# Reshaping a minibinder against phosphinothricin acetyltransferase

Our target is phosphinothricin acetyltransferase from Weissella soli: MTIRLATKADIPVMMDIYNQAVVRQGITADLTPKTLANREAWFAEHENDEQHPLFAYVNEAGMVVGYGYLGSFIDREGYDQVAELSYYFDHAAQGQGYGTKMVDWLINKALDLHYRKLIAIVAAGNVPSGKILSKFEFTLKGLLPEVMYTGAQFVDVEYWYLDISDRIWD

Our starting binder has 82 residues: QESDRLWSVADRVEERLRKALREYRRNSAAAGSSGKRRKNRRNFERLARRLEVKLADYARRNGVSPEDYQEALAAVAAVLQE

The site on the target has a polar patch around N48, E50, Q51 and D80, a stretch from D112 to R116, and a tail running from S165 past I168 and W169. Two binder helices face it: the first contributes R12, V13 and R16, and the second touches the target from K39 to R61.

None of these binders has been made or assayed, so every structure and outcome is a prediction. Each trial alters the best design so far, which we call the template.

## V9L, N43K and R46Y

We begin with V9L, N43K and R46Y, and predicted affinity falls. In the template, V9 grazes the target's W169, N43 hydrogen-bonds to its D49, and R46 pairs with its D80. Tyrosine cannot keep that salt bridge, but the variant has no reliable placement, so the cause stays open.

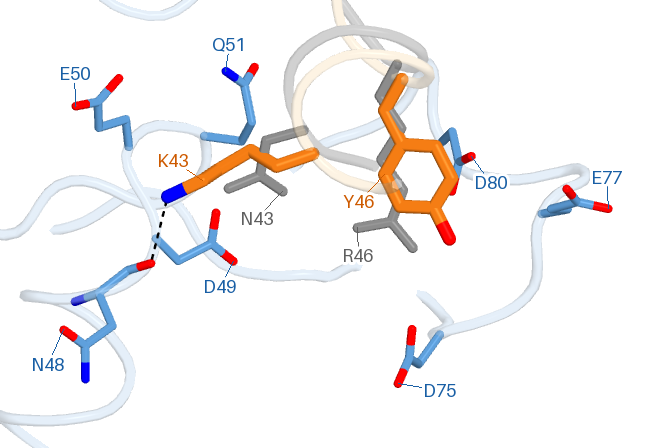
N43K and R46Y near target D49, Q51 and D80, with old side chains gray, new ones orange and target residues blue. Only one of the repeated predictions is pictured each time, with dashes for its possible hydrogen bonds; the description keeps to bonds found in a majority of the models.

## R16Y, D57E and R61K

R16Y, D57E and R61K also lower predicted affinity. Originally, R16 rests against the target's H114 and W169, D57 pairs with its R116, and R61 hydrogen-bonds to its S165. The latter two substitutions preserve charge, but without a dependable structure we cannot tell which contacts survive.

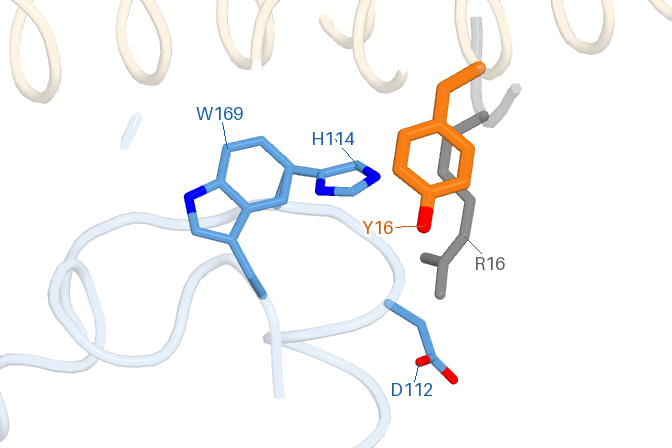
R16Y beside target D112, H114 and W169.

## E23L

With E23L alone, predicted affinity drops. The first helix's E23 sits near the target's E50, so leucine removes a potential repulsion. Yet the variant finds no convincing position, and the contacts do not explain the loss.

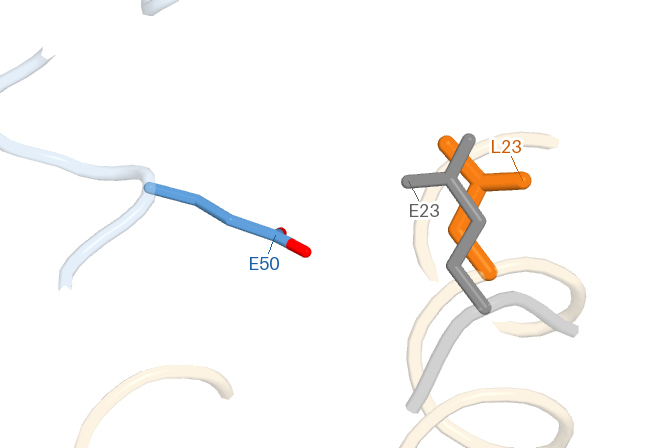
E23L near target E50, with the variant laid onto the earlier pose.

## V9T, R16W and R61M

Predicted affinity declines with V9T, R16W and R61M. Two binder arginines lose their charge, and methionine cannot reproduce R61's hydrogen bonds to the target's S165. That may matter, but the binding geometry is unresolved, and we keep the starting design.

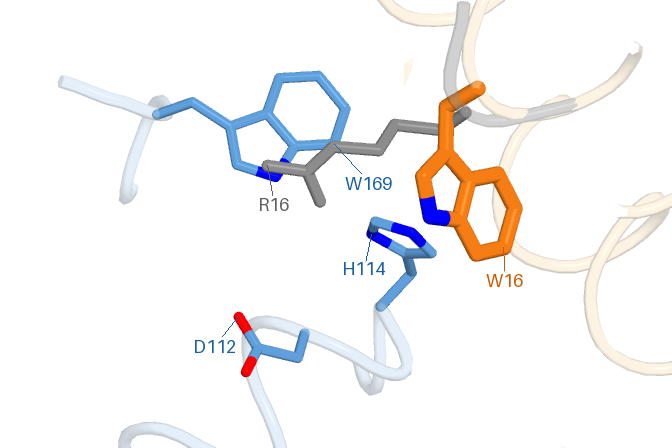
R16W beside target D112, H114 and W169, with the variant laid onto the earlier pose.

## A20D

A20D raises predicted affinity and becomes the template. The alanine, on the first helix, has no lasting contact, whereas aspartate hydrogen-bonds to the target's H114. The binder also shifts: its R16 pairs with target D112, and its K54 reaches the backbone of target Y115, while contacts with D49 disappear. The new bond and the repositioning may both contribute.

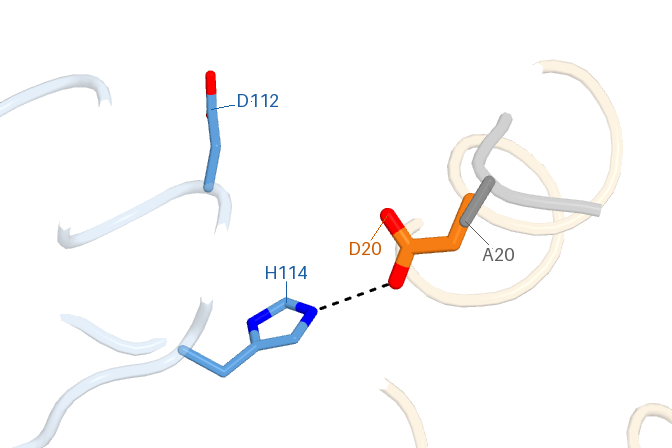
A20D near target D112 and H114, with the old binder laid onto the new pose.

## V53A

Next comes V53A, and predicted affinity falls. Valine on the second helix lies against the target's Q81, while alanine only brushes Q81 and R116. The lost side-chain bulk probably loosens the fit.

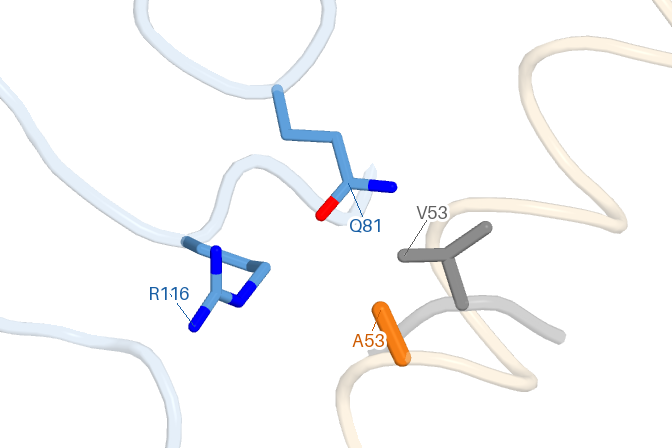
V53A beside target Q81 and R116.

## K19F and L47K

Together, K19F and L47K reduce predicted affinity. K19 is just within reach of the target's D112, and phenylalanine finds no stable partner. At binder position 47, lysine retains leucine's contacts with target L113 and H114, but brings charge beside a hydrophobic side chain. Either substitution could be responsible.

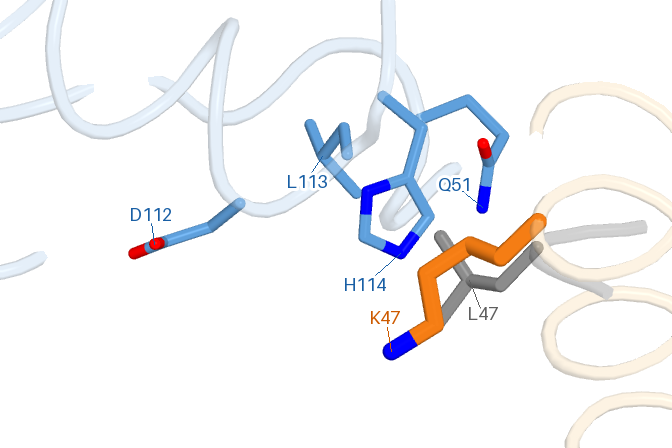
L47K among target Q51, D112, L113 and H114.

## N43T, K54R and N62I

Predicted affinity falls sharply with N43T, K54R and N62I. The template's N43 touches target E50, and its N62 hydrogen-bonds to D166. Its K54 nestles among the target's H114, Y115, R116, S165 and I168, bonding to nearby backbone. Arginine's broad head might fit poorly there, but we have no trustworthy structure to check.

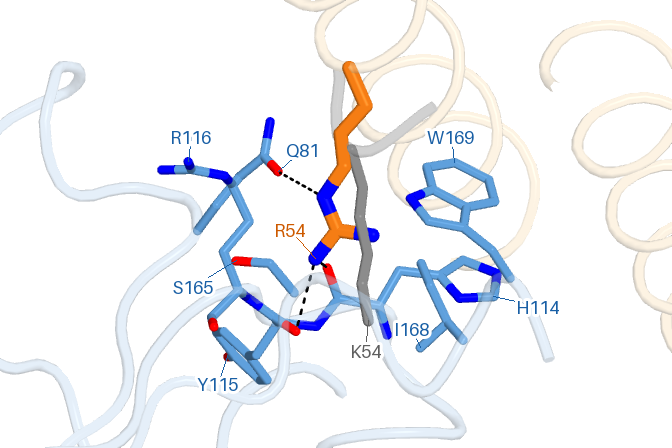
K54R among target H114, Y115, R116, S165, I168 and W169.

## D57G

D57G brings predicted affinity down. Glycine abandons the salt bridge to the target's R116 and tends to destabilize a helix. Both are plausible costs, and new bonds from the binder's R12 to the target's tail apparently do not compensate.

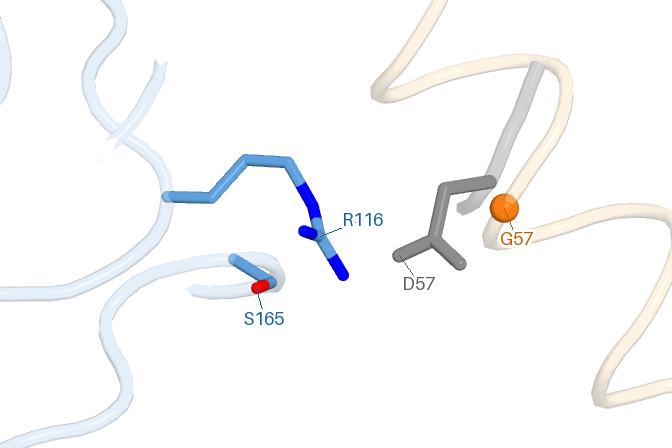
D57G near target R116 and S165.

## N43K

On its own, N43K lowers predicted affinity. Lysine keeps asparagine's contact with the target's E50 and even adds a salt bridge, while the binder's K54 exchanges some contacts. These changes give no clear explanation, but they show that an extra charge pair need not help.

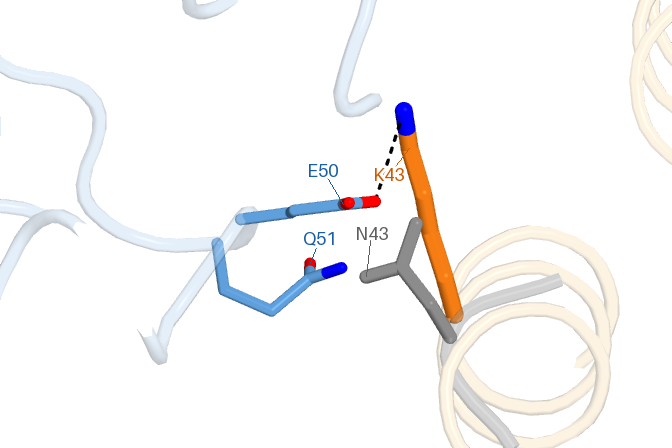
N43K beside target E50 and Q51.

## L55F and Y58W

With L55F and Y58W, predicted affinity rises sharply, and both enter the template. On the second helix, L55 skims the target's I168, whereas phenylalanine skims W169. Y58 touches target D166, I168 and W169, while tryptophan concentrates on W169. Larger aromatic surfaces may suit that indole ring, although we cannot divide the credit.

The binder's K54 also loses backbone bonds here, so similar losses are doubtful explanations for the earlier declines.

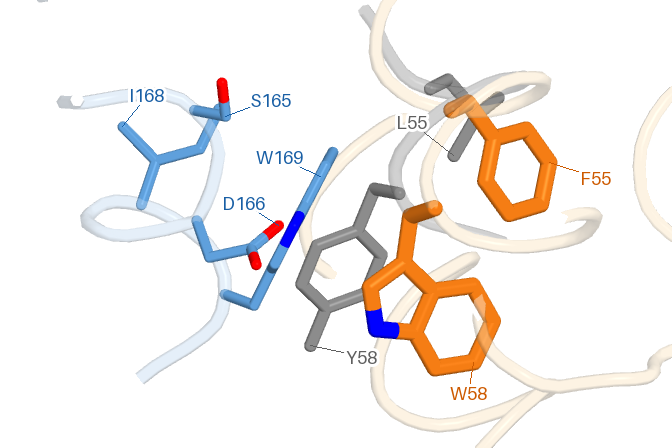
L55F and Y58W near target S165, D166, I168 and W169.

## R12Y, D20E and D57E

R12Y, D20E and D57E cause a large fall in predicted affinity. The template's R12 lies along target W169 and bonds to the backbone of D170. Its D20 and D57 engage target H114 and R116, and lengthening these acids could misalign them. With no settled binding geometry, that remains a guess.

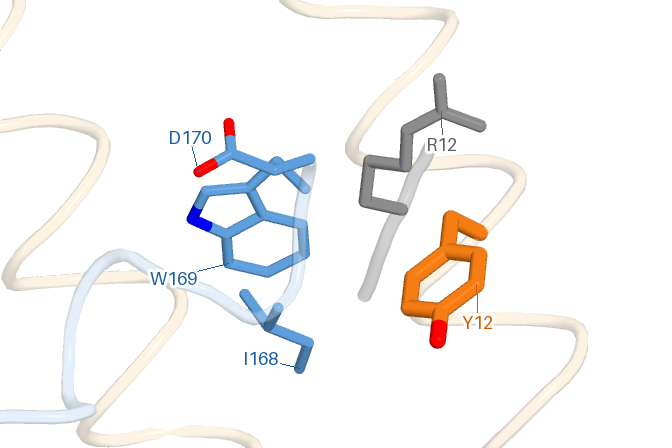
R12Y beside target I168, W169 and D170.

## D20N, K39M and R50I

Predicted affinity plunges with D20N, K39M and R50I. The binder loses charge opposite target H114 and at its slight contact with N48. Isoleucine also cannot replace R50's salt bridge to target D80, or its hydrogen bonds to Q51 and the backbones of D80 and L113. That network is a natural suspect, but the variant cannot be placed reliably, and nothing isolates R50I.

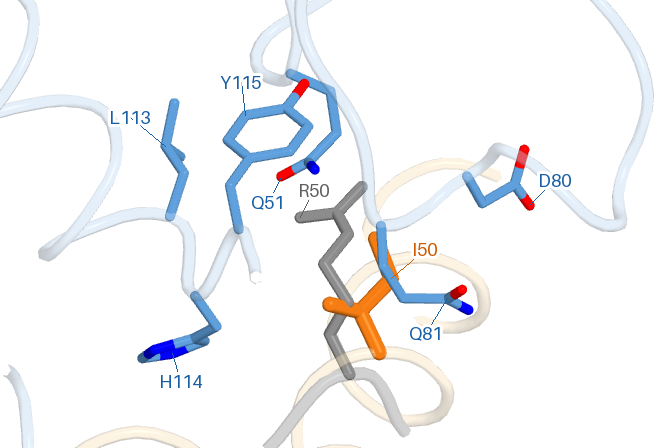
R50I among target Q51, D80, Q81, L113, H114 and Y115.

## R12K

R12K leaves predicted affinity about level, so the template keeps arginine. Lysine still lies against the target's W169 but loses the bond to D170's backbone, suggesting that this bond adds little.

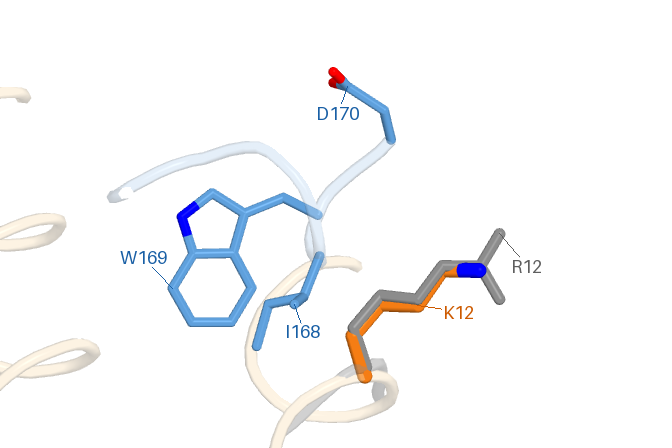
R12K beside target I168, W169 and D170.

## R16H, R46K and K54L

Predicted affinity rises with R16H, R46K and K54L, and we carry all three forward. Histidine preserves R16's contacts with target H114 and I168. K46 still touches target Q51, although both it and the binder's R50 now lack salt bridges to D80. Leucine keeps most of K54's neighbors, including target H114 and W169. Removing a charge from this enclosed spot may help, but the gain belongs to the combination.

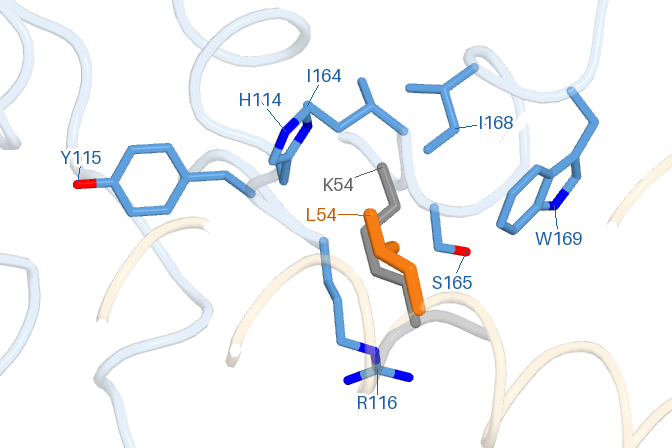
K54L among target H114, Y115, R116, S165, I168 and W169.

## R12K, N40A and N62R

R12K, N40A and N62R make little difference to predicted affinity, and the template stands. Binder positions 40 and 62 have no persistent partners before or after. K12 stays against target W169, and the bond to I168's backbone passes from R12 to the binder's H16.

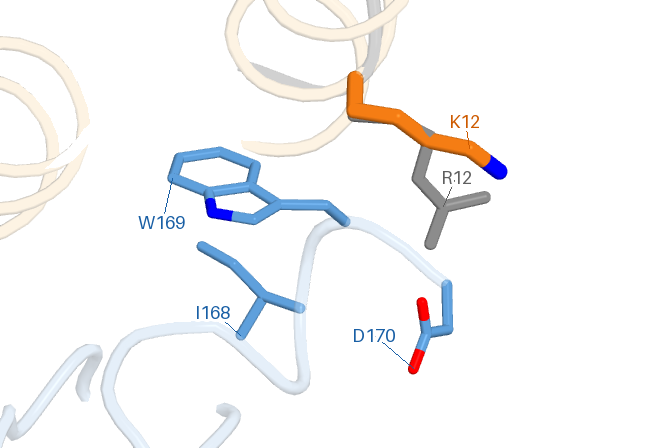
R12K near target I168, W169 and D170.

## D20H and K39Q

Under D20H and K39Q, predicted affinity falls. Histidine still hydrogen-bonds to the target's H114, but the binder's L47 loses touch with that residue. Glutamine gives up K39's bond to the backbone of target N48. Either change could matter, and preserving a bond to H114 is evidently insufficient.

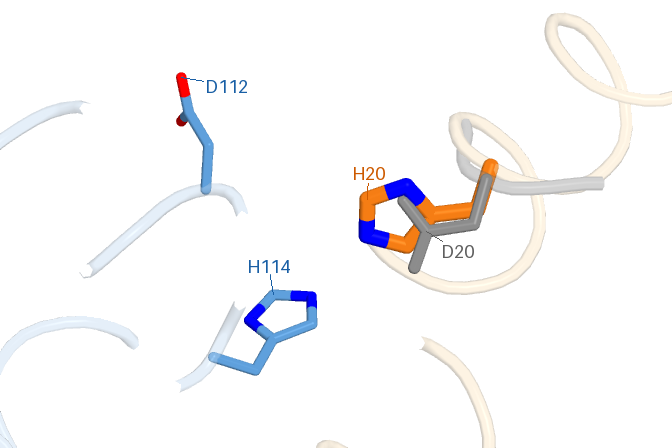
D20H beside target D112 and H114.

## V13A and K46I

Predicted affinity holds roughly steady with V13A and K46I, so neither is adopted. Alanine maintains V13's contact with target W169, and isoleucine maintains K46's with Q51. The binder's L51 and F55 close in on W169, perhaps compensating for the smaller residue.

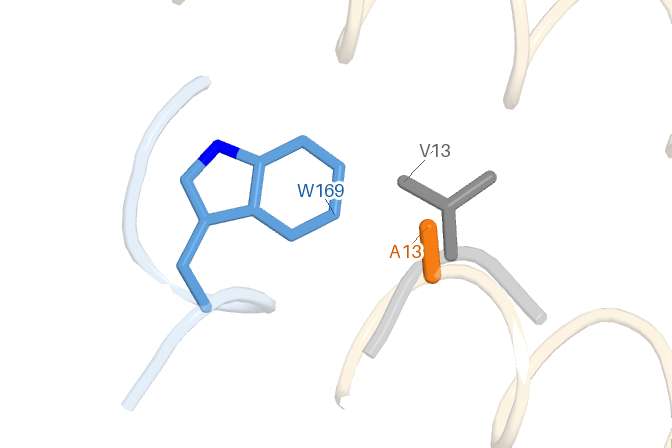
V13A beside target W169.

## What the predictions favor

The best design combines R16H, A20D, R46K, K54L, L55F and Y58W. Its predicted affinity is far above the starting design's, and its interface is modelled with confidence.

Its sequence is: QESDRLWSVADRVEEHLRKDLREYRRNSAAAGSSGKRRKNRRNFEKLARRLEVLFADWARRNGVSPEDYQEALAAVAAVLQE

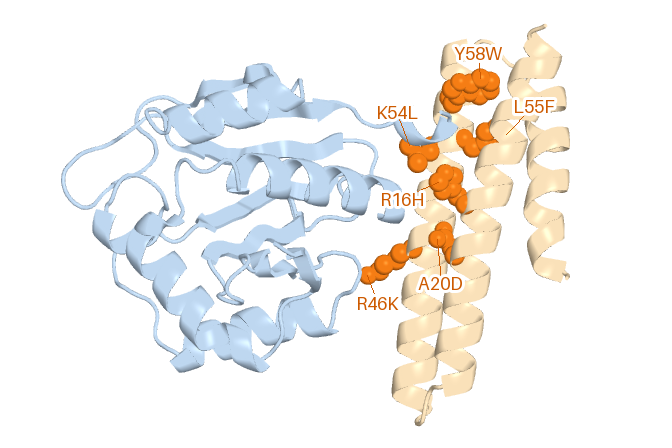
The final complex, with the target pale blue, the binder pale orange and side chains that differ from the start as orange spheres.

The predictions favor surrounding the target's W169 with nonpolar surface, supplied by binder V9, V13, L54 and W58. The aromatic pair F55 and W58 gives the largest gain. Target H114 is the other hub, meeting binder H16, L47, L51 and L54, with aspartate preferred at position 20.

Around these hubs, the models favor keeping valine at binder position 53 against target Q81, and aspartate at 57 opposite R116. R50 supplies a hydrogen-bond network, and K39 and N43 meet the polar patch, although the evidence for R50 and K39 comes from combined substitutions. Binder positions 12, 13, 40, 46 and 62 tolerate some variation.

The predictions argue against trimming V53 or D57, placing lysine at 43, or putting leucine at 23. Relieving a repulsion or adding a salt bridge is not enough by itself: this site appears to reward side chains that fit closely around H114 and W169.